Interviewer: The target is 8-oxo-dGTP diphosphatase from Akkermansia: MRRLPAGQSRRTPGQDRTHRLRRPGYGNPHHQPAYPGFSRTMNTLDVCCALIELPAARGPLLLGAKKKTGQSNGLLYEFPGGKVEPGENARHAVIREIREELGCPVFPVRMLTPVRHREPERIIRLIPFLCRLELCALPRPLEHENLGFFSRRTLEELPWAPADRLVLKEWLEEHR

The starting design is a 63-residue minibinder: DAAELLHDFINNPDKAEEFQKQAKSLLSMADNSDFEDEEEKKEARYLLKLVIQYAEKLKKQQQ

Folding the sequences together gives this model.
């Protein structure tokens, strides 16, 4: 059982993000300005995530979390994390989010390269942190379908959410 | 397999005793078996020990 089954066939219903700003995308050049210029400005949402490593003989394993059915990108894998709150720096946000989602403390070691992913109504700026678990910490899938610590090979085979796949690419290049 | 056992344990922590027992059994078999790849043996042993260790921590927390 060193490989996860490929092929998550379940389709996630399209769900609005909680931070959608109400600017319709149907601009009109008329004197009716309900949508022009202002409607086309896309908000950027800062989202942190944690790349949680576990030391292993053939290189570190990395935690992947399978999203629940009914969430955006449901049943795809993600690095756990969440929105950076107003007045909060991303490093603090990732510690808070991991405590909420996995029930364990993590120690962010360094930030990886943020990635931008365009959604229909906003831009997601995903801010990744390489993290280590505190000794004897046990992550629990409090908000995910399941969790797993995966080898490099398995990570390449998992169905990742689009933004998370870009983050994974940097990590894979560093662990060649 | 050790990685599958770790996955199952993390996702079913209420069954910690069962997974610990399985991990101890698999570790004993791994120690008494010839692996084709020494690195594979090391990884399997590491993952099984991790299961045993975390299961013991959960058992302690339940008391």
């Amino acid at each position: 059982m060193r490989r996860l089954p490929a092929g998550q066939s379940r389709r996630t219903p399209g769900q609005d993000r909680t931070h959608r700003l109400r600017r319709p995308g149907y601009g009109n050049p008329h004197h009716q300005p309900a949508y022009p210029g202002f409607s086309r400005t896309m908000n950027t949402l800062d989202v942190c995530c944690a790349l949680i490593e576990l030391p292993a003989a053939r290189g570190p394993l990395l935690l992947g979390a399978k999203k629940k059915t009914g969430q955006s990108n449901g049943l795809l894998y993600e690095f756990p994390g969440g929105k950076v709150e107003p007045g909060e720096n991303a490093r603090h946000a990732v510690i808070r989010e991991i405590r909420e989602e996995l029930g364990c403390p993590v120690f962010p070691v360094r930030m990886l390269t943020p990635v931008r992913h365009r959604e229909p109504e906003r831009i997601i700026r995903l801010i990744p942190f390489l993290c280590r678990l505190e000794l004897c910490a046990l992550p629990r899938p409090l908000e995910h379908e399941n969790l797993g610590f995966f080898s490099r090979r398995t990570l390449e085979e998992l169905p990742w959410a689009p933004a998370d796949r870009l983050v994974l690419k940097e990590w894979l290049e560093e662990h060649r | 397999d050790a990685a599958e056992l770790l996955h199952d344990f993390i996702n079913n922590p209420d069954k910690a005793e069962e997974f610990q027992k399985q991990a101890k059994s698999l570790l004993s078999m791994a120690d008494n078996s010839d692996f084709e790849d020494e690195e594979e043996k090391k990884e399997a042993r590491y993952l099984l020990k991790l299961v045993i260790q975390y299961a013991e921590k959960l058992k302690k927390q339940q008391q």

Where does it sit?

Designer: Binder helix 1 lies along the target strand N146 to F150, where H7 and N11 hydrogen-bond to the backbone. Helix 3 meets two target loops, P55 to R58 and C136 to L138. The structures and changes in binding described here are all predicted, not measured.

Interviewer: With that as the parent sequence, what does D34→E do?

Designer: Predicted binding is essentially unchanged. Neither acid keeps a steady hold on the target from this binder loop, and the parent sequence stays.

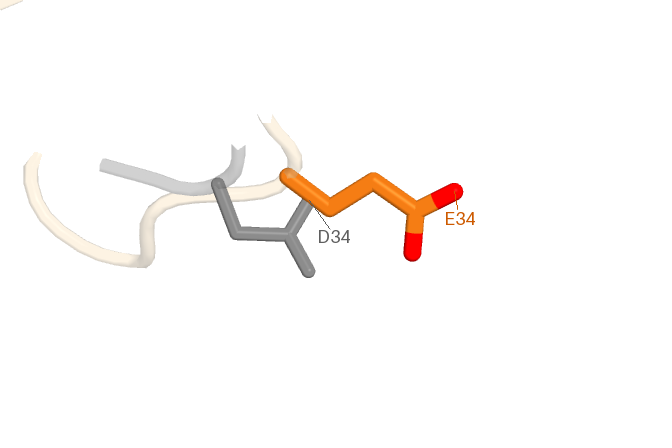
D34→E, with the old side chain gray and the new orange; target residues, blue in close-ups, are too distant to appear here. Here and below, any dashes link polar atoms that lie close in one sampled model; the description keeps to bonds found in a majority of the models.

Interviewer: And N11→L/E43→D?

Designer: Predicted binding is about the same, so neither is kept. Leucine loses N11's hydrogen bond to target L147 and only grazes the strand, while D43 meets target P55. Binder L6 and L50 gain contact with target L138, but Y54 and K57 lose interactions with C136. Gains and losses may cancel.

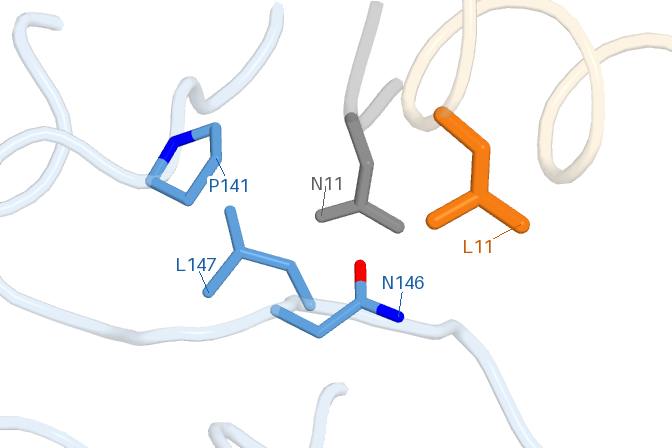
N11→L beside target P141, N146 and L147.

Interviewer: What about A3→K/L6→V?

Designer: Predicted binding is weaker, and the binder cannot be placed reliably. A3 has no lasting contact, whereas L6 rests against target F149. Valine may be too short to reach it, though the lysine could also be responsible.

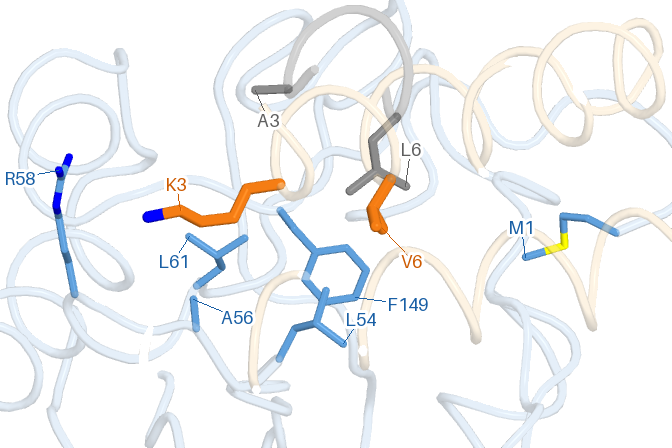
A3→K/L6→V near target L54, L61 and F149.

Interviewer: How does H7→V/F9→I fare?

Designer: It weakens predicted binding. In the parent sequence, H7 hydrogen-bonds to the backbone of target F149, and F9 leans on target L138. Valine's side chain cannot form that bond, but the new pose is uncertain and either mutation could matter.

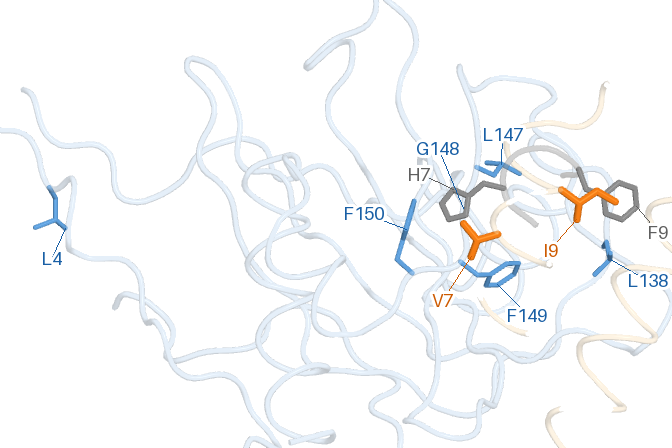
H7→V/F9→I with target L138 and L147 to F150.

Interviewer: What happens with D1→Y/Y46→M?

Designer: Binding is predicted to be weaker. D1 has no regular partner, while Y46 touches target P55 and hydrogen-bonds to its backbone. Methionine lacks tyrosine's hydroxyl, but without a dependable pose the cause stays open.

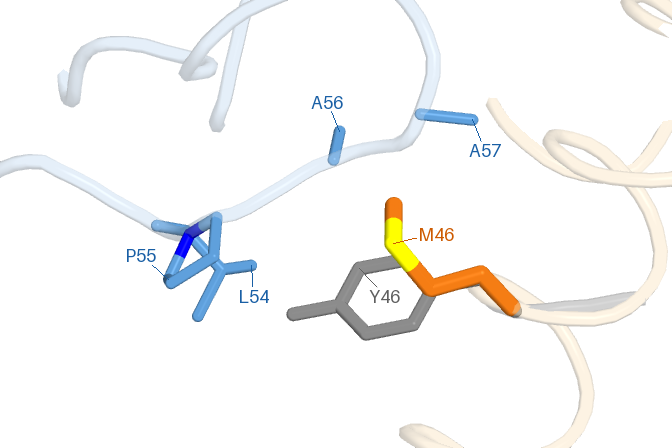
Y46→M beside target L54 to A57.

Interviewer: And D1→I/E4→W?

Designer: Predicted binding weakens. Neither original residue consistently touches the target, and the new design's placement is unclear, so the contacts do not explain this.

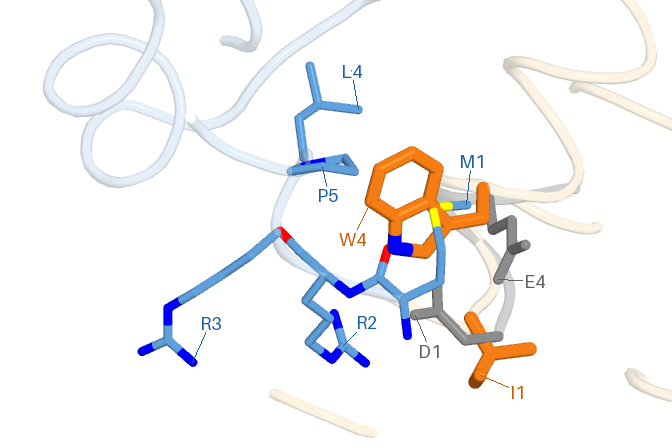
D1→I/E4→W near target M1 to P5.

Interviewer: What does L6→F/K57→I give?

Designer: Weaker predicted binding, with no trustworthy pose. Phenylalanine might crowd target F149 where L6 fits, and isoleucine cannot reproduce K57's hydrogen bond to the backbone of target C136. Their effects cannot be separated.

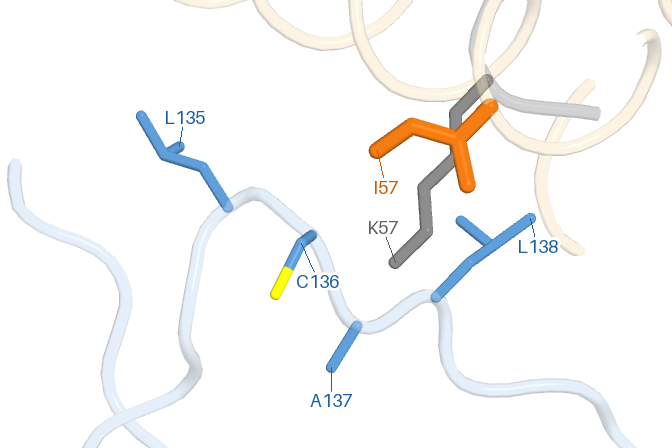
K57→I beside target L135 to L138.

Interviewer: How about H7→E/D37→S?

Designer: Predicted binding is weaker. The design replaces the histidine on the target strand and removes the charge behind D37's salt bridge to target R58. Either could hurt, and the resulting geometry is uncertain.

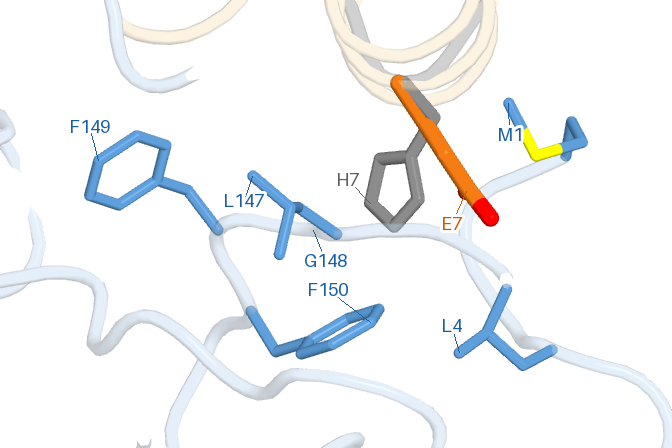
H7→E beside target L147 to F150.

Interviewer: And Y46→V/Q62→R?

Designer: Predicted binding holds about level, and the parent sequence stays. Q62 has no stable contact, and valine cannot make Y46's hydrogen bond to target P55. That bond may be dispensable, although the pose here is doubtful.

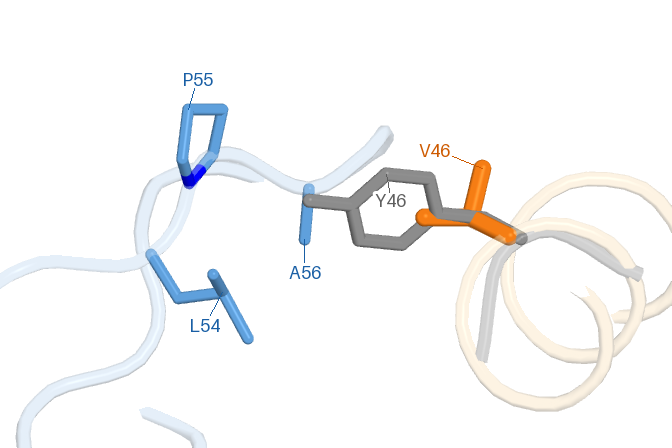
Y46→V near target L54, P55 and A56.

Interviewer: What does H7→E do alone?

Designer: It is enough to weaken predicted binding. H7 touches target G148 and F150 besides bonding to the F149 backbone. A charged glutamate side chain cannot donate a hydrogen bond, which may make it a poor partner for this strand, though no reliable pose confirms that.

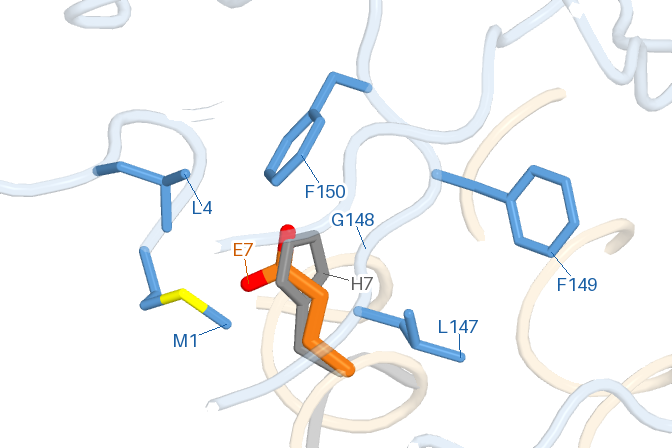
H7→E with target G148, F149 and F150.

Interviewer: And E43→K?

Designer: Predicted binding comes out weaker. E43 only brushes target A57 and R58, but reversing its charge could repel the arginine. The lysine's actual position is unresolved.

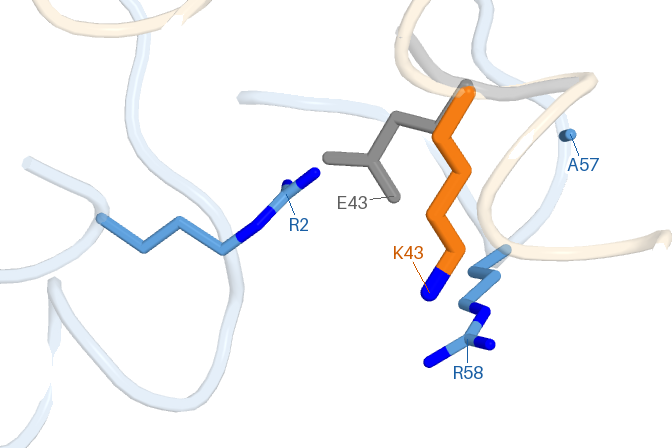
E43→K near target R2, A57 and R58.

Interviewer: What about E39→D?

Designer: Predicted binding is much stronger, and this becomes the parent sequence. E39 lies against target R58, whereas aspartate, one carbon shorter, sits against A57. Binder E40 now contacts R58 and E43 hydrogen-bonds to its backbone, suggesting that the shorter side chain lets its neighbours engage the loop. Farther off, binder L6 gains target L138, and Y54 loses C136.

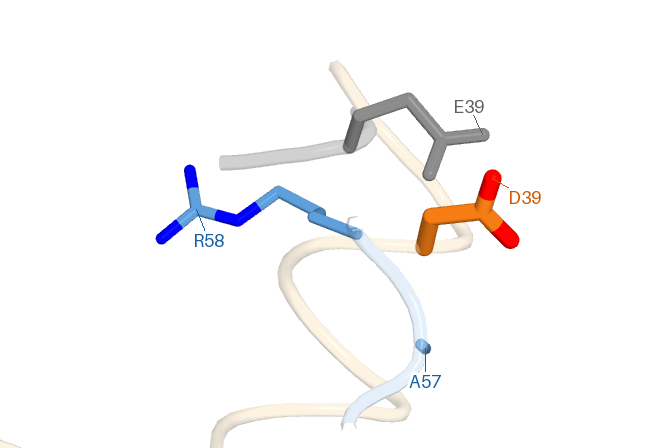
E39→D beside target A57 and R58.

Interviewer: How does A3→L/D39→N compare with that?

Designer: Predicted binding is stronger, and both mutations carry forward. Unlike alanine, L3 reaches target L61 and F149, if only lightly. N39 keeps the contact with target A57, so short length seems to matter more there than charge. Neither mutation can take sole credit.

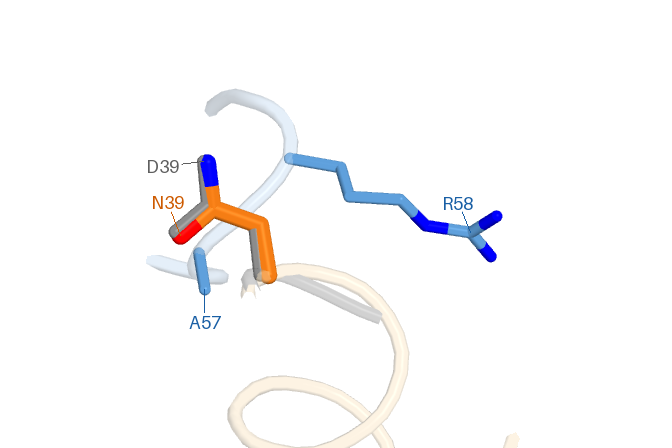
D39→N beside target A57 and R58.

Interviewer: What comes of Y46→R/K57→A?

Designer: Much weaker predicted binding. Y46 now rests on target P55 and A56; arginine keeps P55 and bonds to its backbone, but loses A56. Alanine gives up K57's faint touch on target C136. Binder N39 and E40 also lose their loop contacts, and I10 loses target L138, so the cost may be spread across the interface.

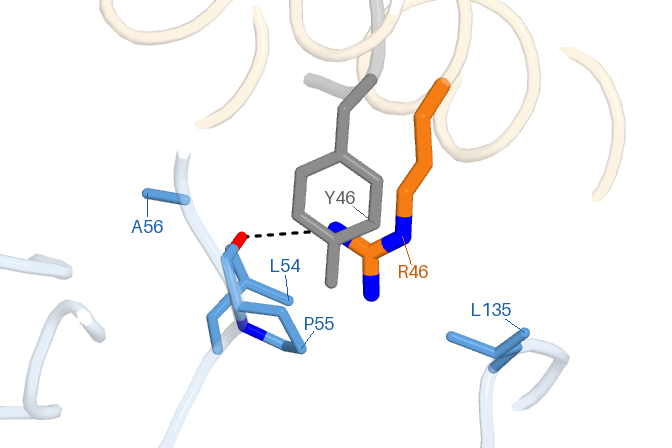
Y46→R with target L54, P55, A56 and L135.

Interviewer: And E43→Y/L50→I?

Designer: Predicted binding is far weaker. In the parent sequence, E43 holds target R58 through a salt bridge and a backbone hydrogen bond. Tyrosine lies along P55 to A57 and makes neither, while binder Y46 loses its contacts there. Position 50 shifts from target L54 to L135 and L138. A new salt bridge from binder E40 to R58 apparently cannot compensate, though either mutation may drive the loss.

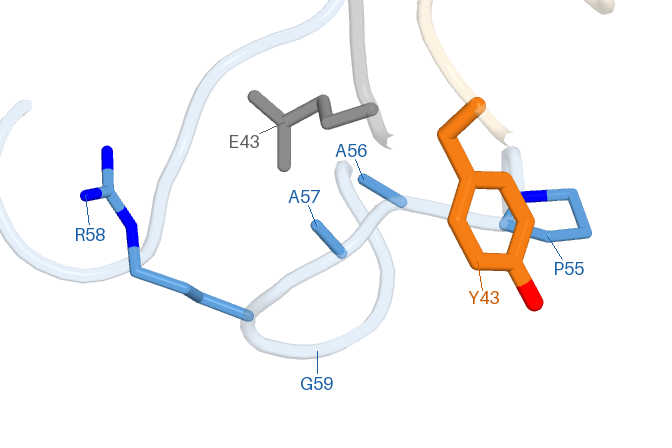
E43→Y beside target P55 to G59.

Interviewer: What about H7→N/Y54→M?

Designer: This strengthens predicted binding, and both join the parent sequence. Asparagine loses target F150 but preserves the hydrogen bond to the F149 backbone. Methionine gives up tyrosine's backbone bond to target L138 yet touches C136 as well as A137 and L138. Binder L3 settles against target L61 and F149, and I10 gains P139, while L6 and I10 leave L138. The pair may allow a closer overall fit.

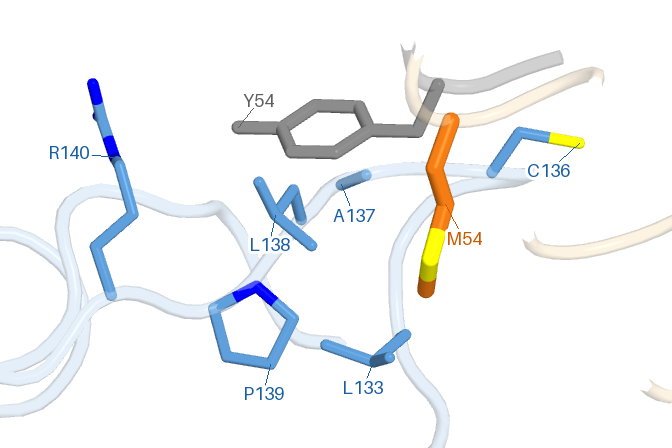
Y54→M with target L133 and C136 to R140.

Interviewer: And N7→Y/M54→L?

Designer: Binding is predicted to be much weaker. Tyrosine touches more of the target strand but loses the F149 hydrogen bond, and branched leucine misses target A137. Binder P13 and L50 lose target R140 and C136, respectively, and K57 loses a salt bridge to target E134. Broader contact may be no substitute for the backbone bond, although the leucine could share the blame.

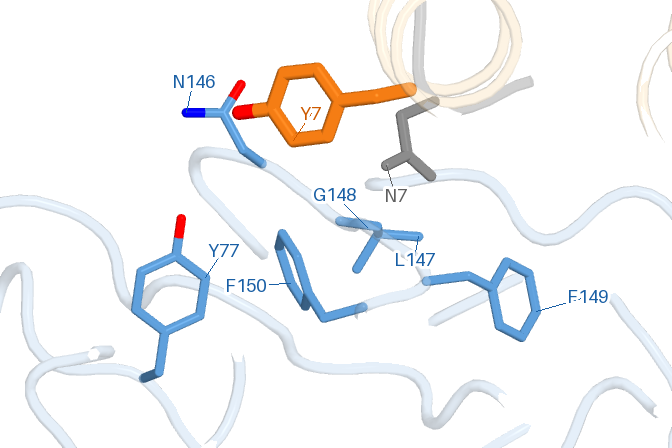
N7→Y with target Y77 and N146 to F150.

Interviewer: Which design is best overall?

Designer: The one carrying A3→L/H7→N/E39→N/Y54→M, with a confidently modelled interface and much stronger predicted binding than the start: DALELLNDFINNPDKAEEFQKQAKSLLSMADNSDFEDENEKKEARYLLKLVIQMAEKLKKQQQ

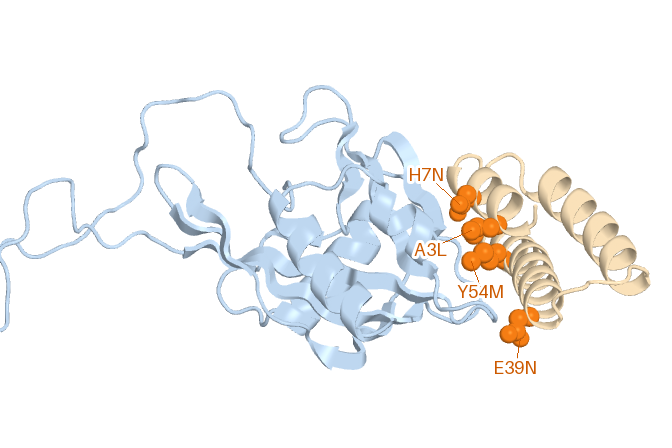
The final complex, with the target pale blue, the binder pale orange and side chains that differ from the start as orange spheres.

Interviewer: What does this target want from a binder?

Designer: Along the target strand, the predictions favor a compact hydrogen-bond donor at binder position 7, asparagine or histidine, facing the F149 backbone. Around it, hydrophobic L3, L6, F9 and I10 cover target L61, L138, L147 and F149. N11 adds a backbone bond that seems less essential.

At the target's R58 loop, they favor a short aspartate or asparagine at binder 39, the clearest single gain, with glutamate at 43 to hold the arginine and Y46 against P55. At the C136 loop, the best design uses hydrophobic L50, flexible M54 and K57, whose charge pairs with target E134.

The predictions argue against glutamate at 7 and lysine at 43. Valine or tyrosine at 7, tyrosine at 43, arginine at 46 and replacements of L6 or K57 also look unfavorable, though that evidence comes only from paired mutations.